# Reading a nanobody interface, mutation by mutation

The target is a bacterial DUF7718 domain-containing protein, or possibly one domain of it. The binder is a 113-residue nanobody, with residues numbered sequentially along each chain.

Target sequence: MKFVVQLEVWVKEHWHPAIRYDTAHGFAHCDILHYGGKVEKVRMPALDYKEALTYADEDLEQNWQAYRERYMKEVPHDG

Starting binder: QVQLQESGGGLVQPGGSLRLSCAASGTIVSRIIMGWYRQAPGKERELVASIFIRDLTNYAESVEGRFTISRDNVKNTLYLQMNSLKPEDTAMYYCRDFVTGSWGQGTQVTVSS

In silico complex, binder last:
């Protein structure tokens, strides 16, 4: 089973991914995405994809507000 | 207000061992993804070990089999056990909370013959 699970935030009239779990390169991995395009890649351990999906769901269920807050702090504003 | 404090670095001969610690406050180490990075002079920071919830771990190829990442949930502390150290392991070592993006201040590891 292949998957993509991501948290998106609304910035300047577009949805932007802030964190993404996916299997795009033949293994499960976690990308931490930053405003402005920088991506931090965190390779997941060698899990079957069902287990990796369960981890992704649990991480986002527990931590989505902190991921959003981190991303939103990176967005420039006048103030 | 996550704060991360590294310790345990030092000077060691090749083949030696060190254990790095990262004491955390403002977060719970068992609930987040954390990791250890290192930065050698003139190089970019590189991830050497990461730990996911439920203690699943991953390592850079250059350290696999020699380094072990772990955590103590009672002490709220992340560890890096470094064995069979080589001169190329010389670097400033940093812990990181991947959820908030917070960094520690770093602890120096120097491996010299």

The target's site spans strands (Y21, C30, I32, E40, V42), a loop (R43 to P45) and helices (including Y55, E58, D59, N63, Y67, R70). Every structure and binding effect here is computed, not measured. Each mutant changes the incumbent, the best binder so far, and is compared with it.

## F to Y at 52, V to F at 99

Would F to Y at position 52, with V to F at position 99, hurt binding? Yes, it is predicted to hurt badly. In CDR2, F52 rests on target V42 through P45; in CDR3, V99 rests on target N63, A66 and Y67. The mutant has no reliable pose, so neither the added hydroxyl nor the added bulk can be singled out.

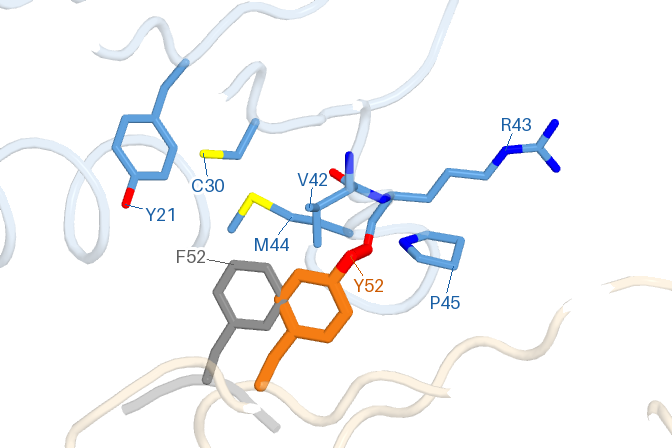
F to Y at position 52, old side chain gray and new orange, with target Y21, C30 and V42 through P45 in blue. Dashes in these pictures mark polar contacts in a single prediction; the text goes by what most predictions agree on, which may be fewer bonds.

## L to G at 56

If the binder carried L to G at position 56, would binding get stronger? Yes, by prediction, and this mutant becomes the incumbent. In CDR2, L56 lies against target P45, L47 and Y55, whereas glycine only grazes P45 and Y55. However, binder I53 gains target D59. Small, flexible glycine may let the loop settle better.

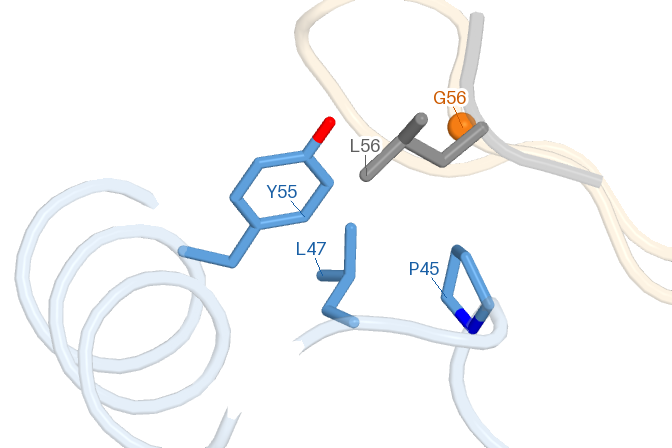
L to G at position 56, with target P45, L47 and Y55.

## G to V at 56, T to V at 57

What do G to V at position 56 and T to V at position 57 do to affinity? They are predicted to reduce it. V56 reaches target P45 and L47, while position 57 still only brushes P45. Binder N58 gains P45, but binder F52, I53 and F98 lose target C30, D59 and E40, respectively. Local gains seem to cost packing elsewhere.

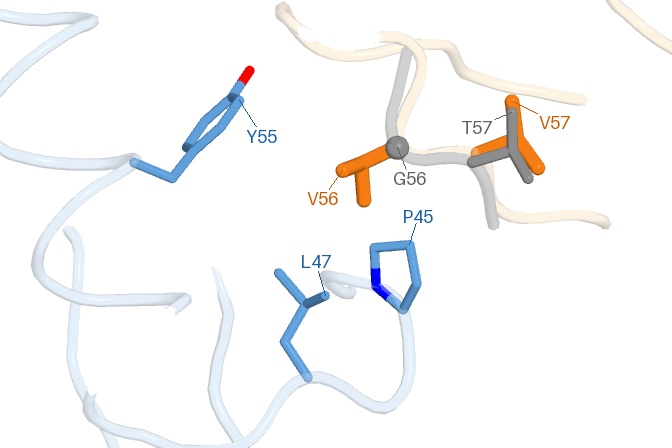
G to V at position 56 and T to V at position 57, with target P45, L47 and Y55.

## G to S at 56, F to I at 98

Would G to S at position 56, with F to I at position 98, hurt binding? Yes, it is expected to. S56 leans on target P45. In CDR3, position 98 keeps target V42 and trades E40 for I32. These reasonable-looking contacts do not explain the loss.

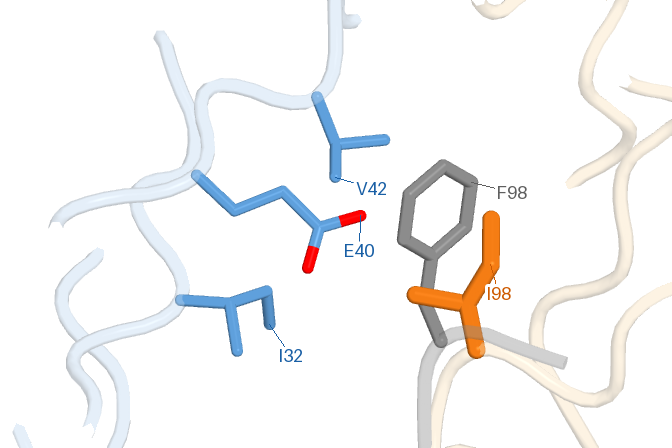
F to I at position 98, with target I32, E40 and V42.

## R to Q at 96

With R to Q at position 96, would binding get stronger? No, it is predicted to weaken. R96 in CDR3 forms a salt bridge with target E40; neutral glutamine merely brushes target R70. Binder F98 gains a backbone hydrogen bond to R70, but framework Y37 loses its hydrogen bond to E40, and binder F52 and I53 lose some packing. The charge pairing probably helps anchor the binder.

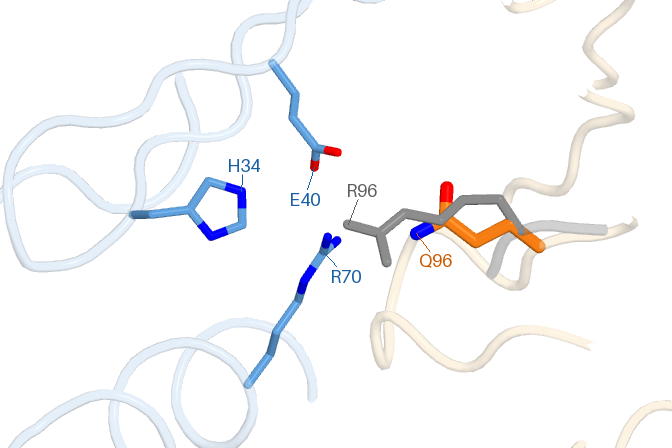
R to Q at position 96, with target H34, E40 and R70.

## I to Y at 33, F to L at 98

What do I to Y at position 33 and F to L at position 98 do to affinity? Predicted affinity falls sharply. I33 in CDR1 sits against target D59, and F98 against target E40 and V42. The mutant finds no dependable pose, and either mutation could be responsible.

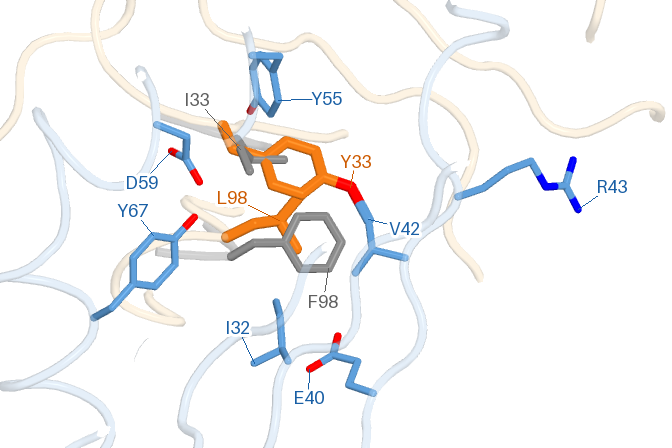
I to Y at position 33 and F to L at position 98, with target I32, E40, V42, Y55 and D59.

## I to R at 33

Would I to R at position 33 hurt binding? Yes, severely, the prediction says. Arginine might seem a natural partner for target D59, which I33 touches, yet no convincing pose emerges. Perhaps this spot needs a compact side chain, which would also fit the tyrosine result.

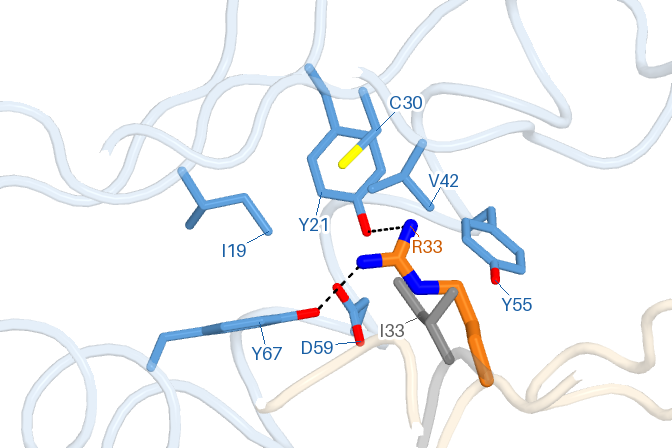
I to R at position 33, with target Y21, V42, Y55, D59 and Y67.

## S to G at 50, T to N at 57

With S to G at position 50 and T to N at position 57, would binding get stronger? No, it is expected to weaken. Position 50 gives up faint contacts with target V42 and R43, while position 57 still grazes target P45. Binder N58 loses its hydrogen bond to target M44's backbone, so these peripheral CDR2 residues may help position their neighbours.

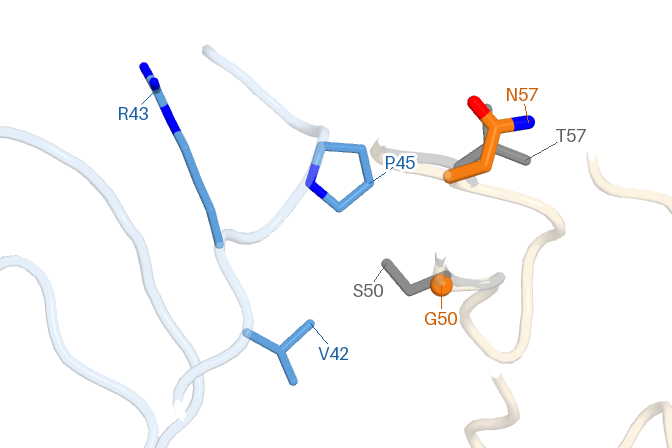
S to G at position 50 and T to N at position 57, with target V42, R43 and P45.

## N to T at 58

What does N to T at position 58 do to affinity? It raises predicted affinity, giving a new incumbent. N58 in CDR2 lies against target R43 and hydrogen-bonds to M44's backbone. T58 bonds to R43's backbone instead and nestles against M44 and P45. Threonine's hydroxyl and methyl plausibly suit a loop offering both polar backbone and nonpolar side chains.

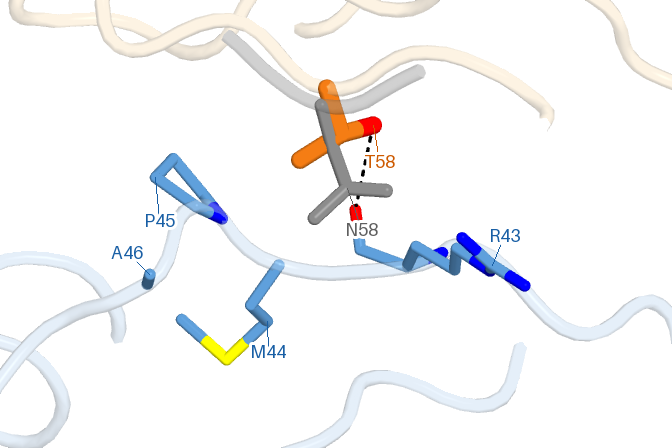
N to T at position 58, with target R43 through A46.

## R to Y at 96, V to Q at 99

Would R to Y at position 96, with V to Q at position 99, hurt binding? Yes, a large loss is predicted, with no trustworthy pose. The pair removes the charge facing target E40 and puts a longer, polar group where valine meets target N63, A66 and Y67. Their effects cannot be separated.

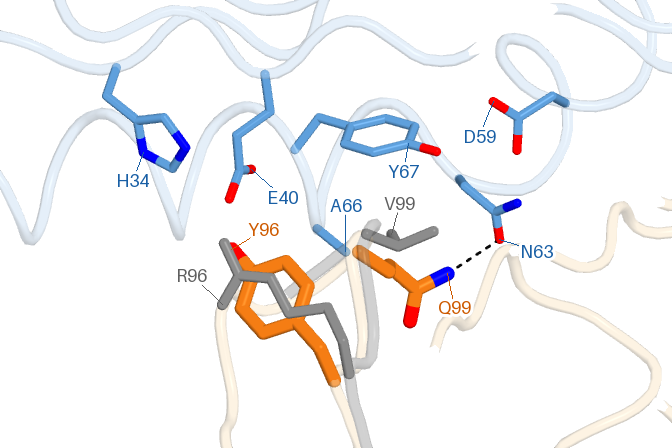
R to Y at position 96 and V to Q at position 99, with target E40, N63, A66 and Y67.

## I to V at 32, F to L at 98

With I to V at position 32 and F to L at position 98, would binding get stronger? Yes, it is computed to, and both mutations enter the incumbent. Binder position 32, in CDR1, still only skims target N63. L98 leaves target E40 for target I32 and keeps V42, a sensible nonpolar match. Binder R54 and G56 gain backbone hydrogen bonds to target Y55, although binder Y37 loses target E40 and binder L47 loses target V42. Since I98 reached the same partners in a poorer mutant, that packing alone cannot explain the gain.

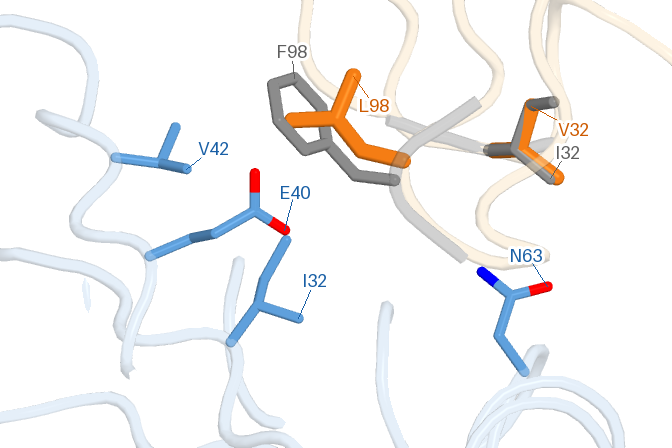
I to V at position 32 and F to L at position 98, with target I32, E40, V42 and N63.

## G to W at 56

What does G to W at position 56 do to affinity? It is predicted to reduce it. Tryptophan covers target P45, L47 and Y55, and binder I53 gains Y55, but glycine's backbone hydrogen bond to Y55 disappears. As with leucine, valine and serine, a side chain here may disturb how the loop sits.

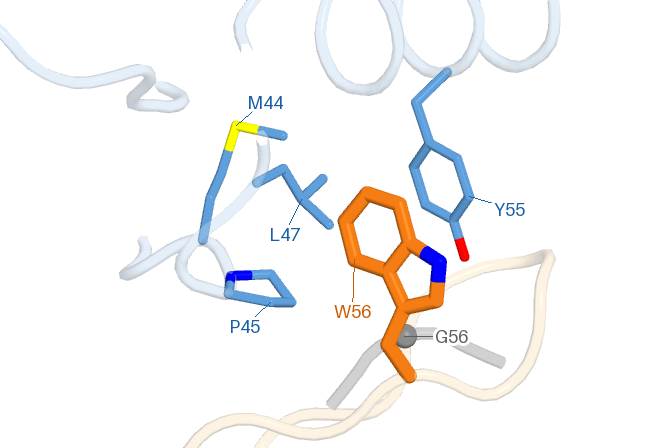
G to W at position 56, with target M44, P45, L47 and Y55.

## Y to H at 59

Would Y to H at position 59 hurt binding? No, no real effect is predicted, and the incumbent stays. Either CDR2 residue makes a backbone hydrogen bond to target R43, which probably explains why the side chain matters little.

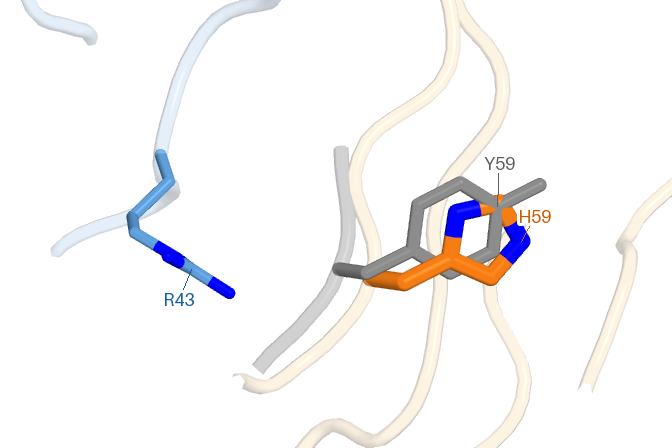
Y to H at position 59, with target R43.

## V to A at 99

With V to A at position 99, would binding get stronger? No, predicted binding stays about the same, so valine remains. Alanine keeps target Y67 but loses N63 and A66, while binder Y37 regains its hydrogen bond to target E40. A smaller side chain seems sufficient.

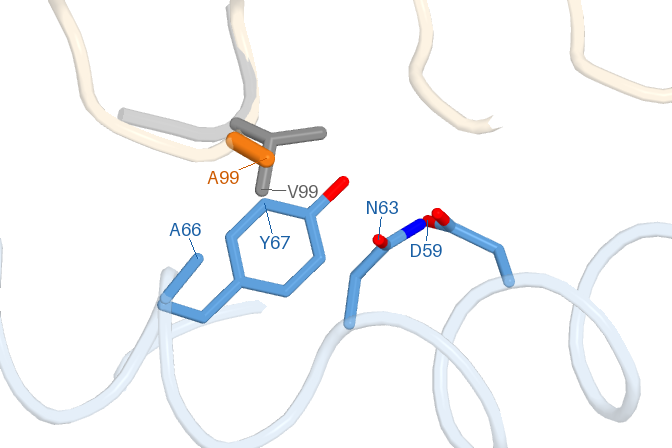
V to A at position 99, with target N63, A66 and Y67.

## F to W at 52, Y to N at 59

What do F to W at position 52 and Y to N at position 59 do to affinity? They are predicted to raise it, and both join the incumbent. W52 keeps target V42, M44, P45 and Y55 and adds Y21 and C30. N59 preserves the backbone hydrogen bond to target R43. The broader ring filling a largely nonpolar patch is the likelier cause, though it is not tested alone.

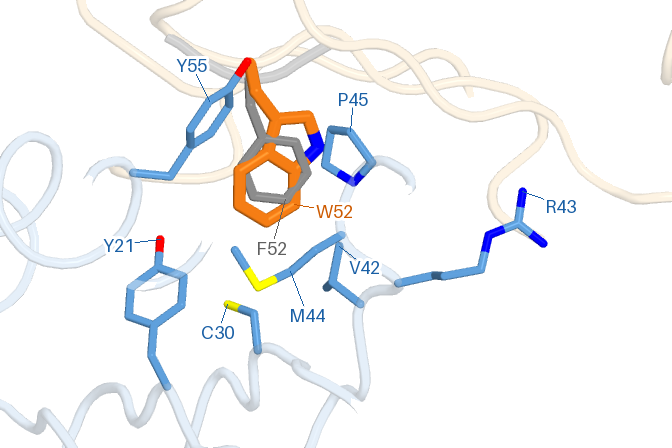
F to W at position 52, with target Y21, C30, V42, M44, P45 and Y55.

## V to F at 99

Would V to F at position 99 hurt binding? Yes, it is predicted to hurt greatly. Valine fits against target N63 and Y67; phenylalanine leaves no reliable pose. With alanine tolerated and both earlier enlargements found in much poorer mutants, limited room is a reasonable inference.

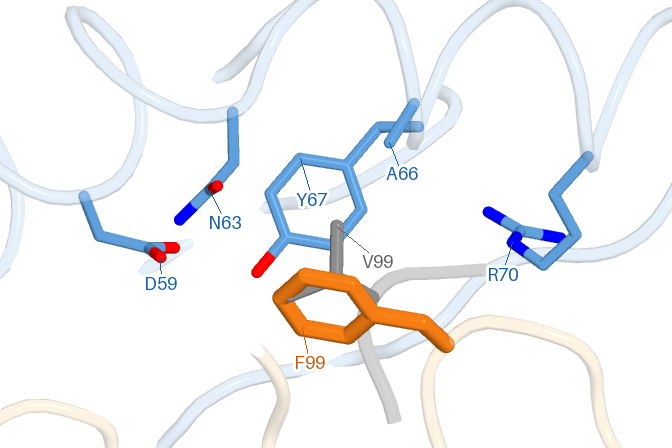
V to F at position 99, with target N63, A66, Y67 and R70.

## R to K at 54, L to G at 98

With R to K at position 54 and L to G at position 98, would binding get stronger? No, it is predicted to weaken greatly. In CDR2, lysine keeps arginine's salt bridge to target E58 and its packing and backbone hydrogen bond with Y55. Position 98 goes from resting on target I32 and V42 to grazing I32 and Y67, though binder Y37 regains target E40. Lost nonpolar packing is the leading suspect, but lysine is not cleared.

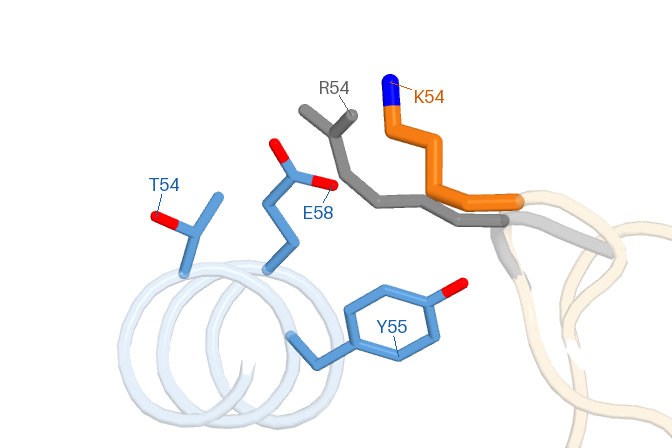
R to K at position 54, with target T54, Y55 and E58.

## What this target wants

The overall best carries V32, W52, G56, T58, L98 and N59. It has a confidently modelled interface and is predicted to bind far better than the start.

Final binder: QVQLQESGGGLVQPGGSLRLSCAASGTIVSRVIMGWYRQAPGKERELVASIWIRDGTTNAESVEGRFTISRDNVKNTLYLQMNSLKPEDTAMYYCRDLVTGSWGQGTQVTVSS

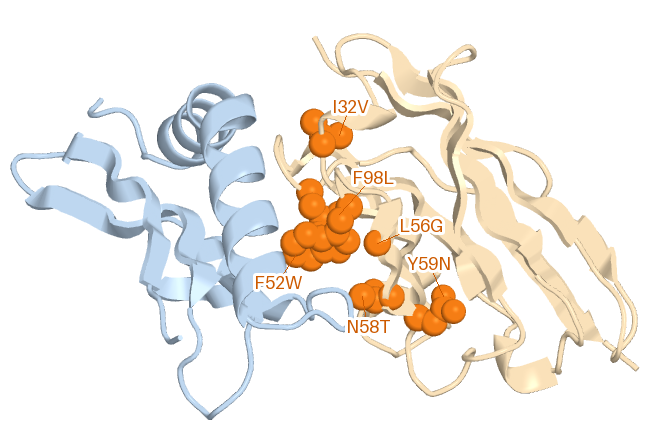
The final complex, target pale blue and binder pale orange, with side chains that differ from the start as orange spheres.

The predictions favor a nonpolar centre: a broad aromatic at binder position 52 over the target patch running from Y21 and C30 to M44 and Y55, and leucine at 98 against target I32 and V42. Both preferences come from paired mutations. Positive residues flank this centre, with binder R54 meeting target E58 and binder R96 meeting target E40.

They also favor glycine at binder position 56, threonine at 58 along the target loop, and a small nonpolar residue at 99. Position 59 works through its backbone and appears permissive. Binder R31 keeps its backbone hydrogen bond to target N63, and binder I53 rests on target E58 and D59.

They argue against enlarging binder positions 33 or 99, adding a side chain at 56, neutralizing 96 and, less certainly, stripping 98 to glycine.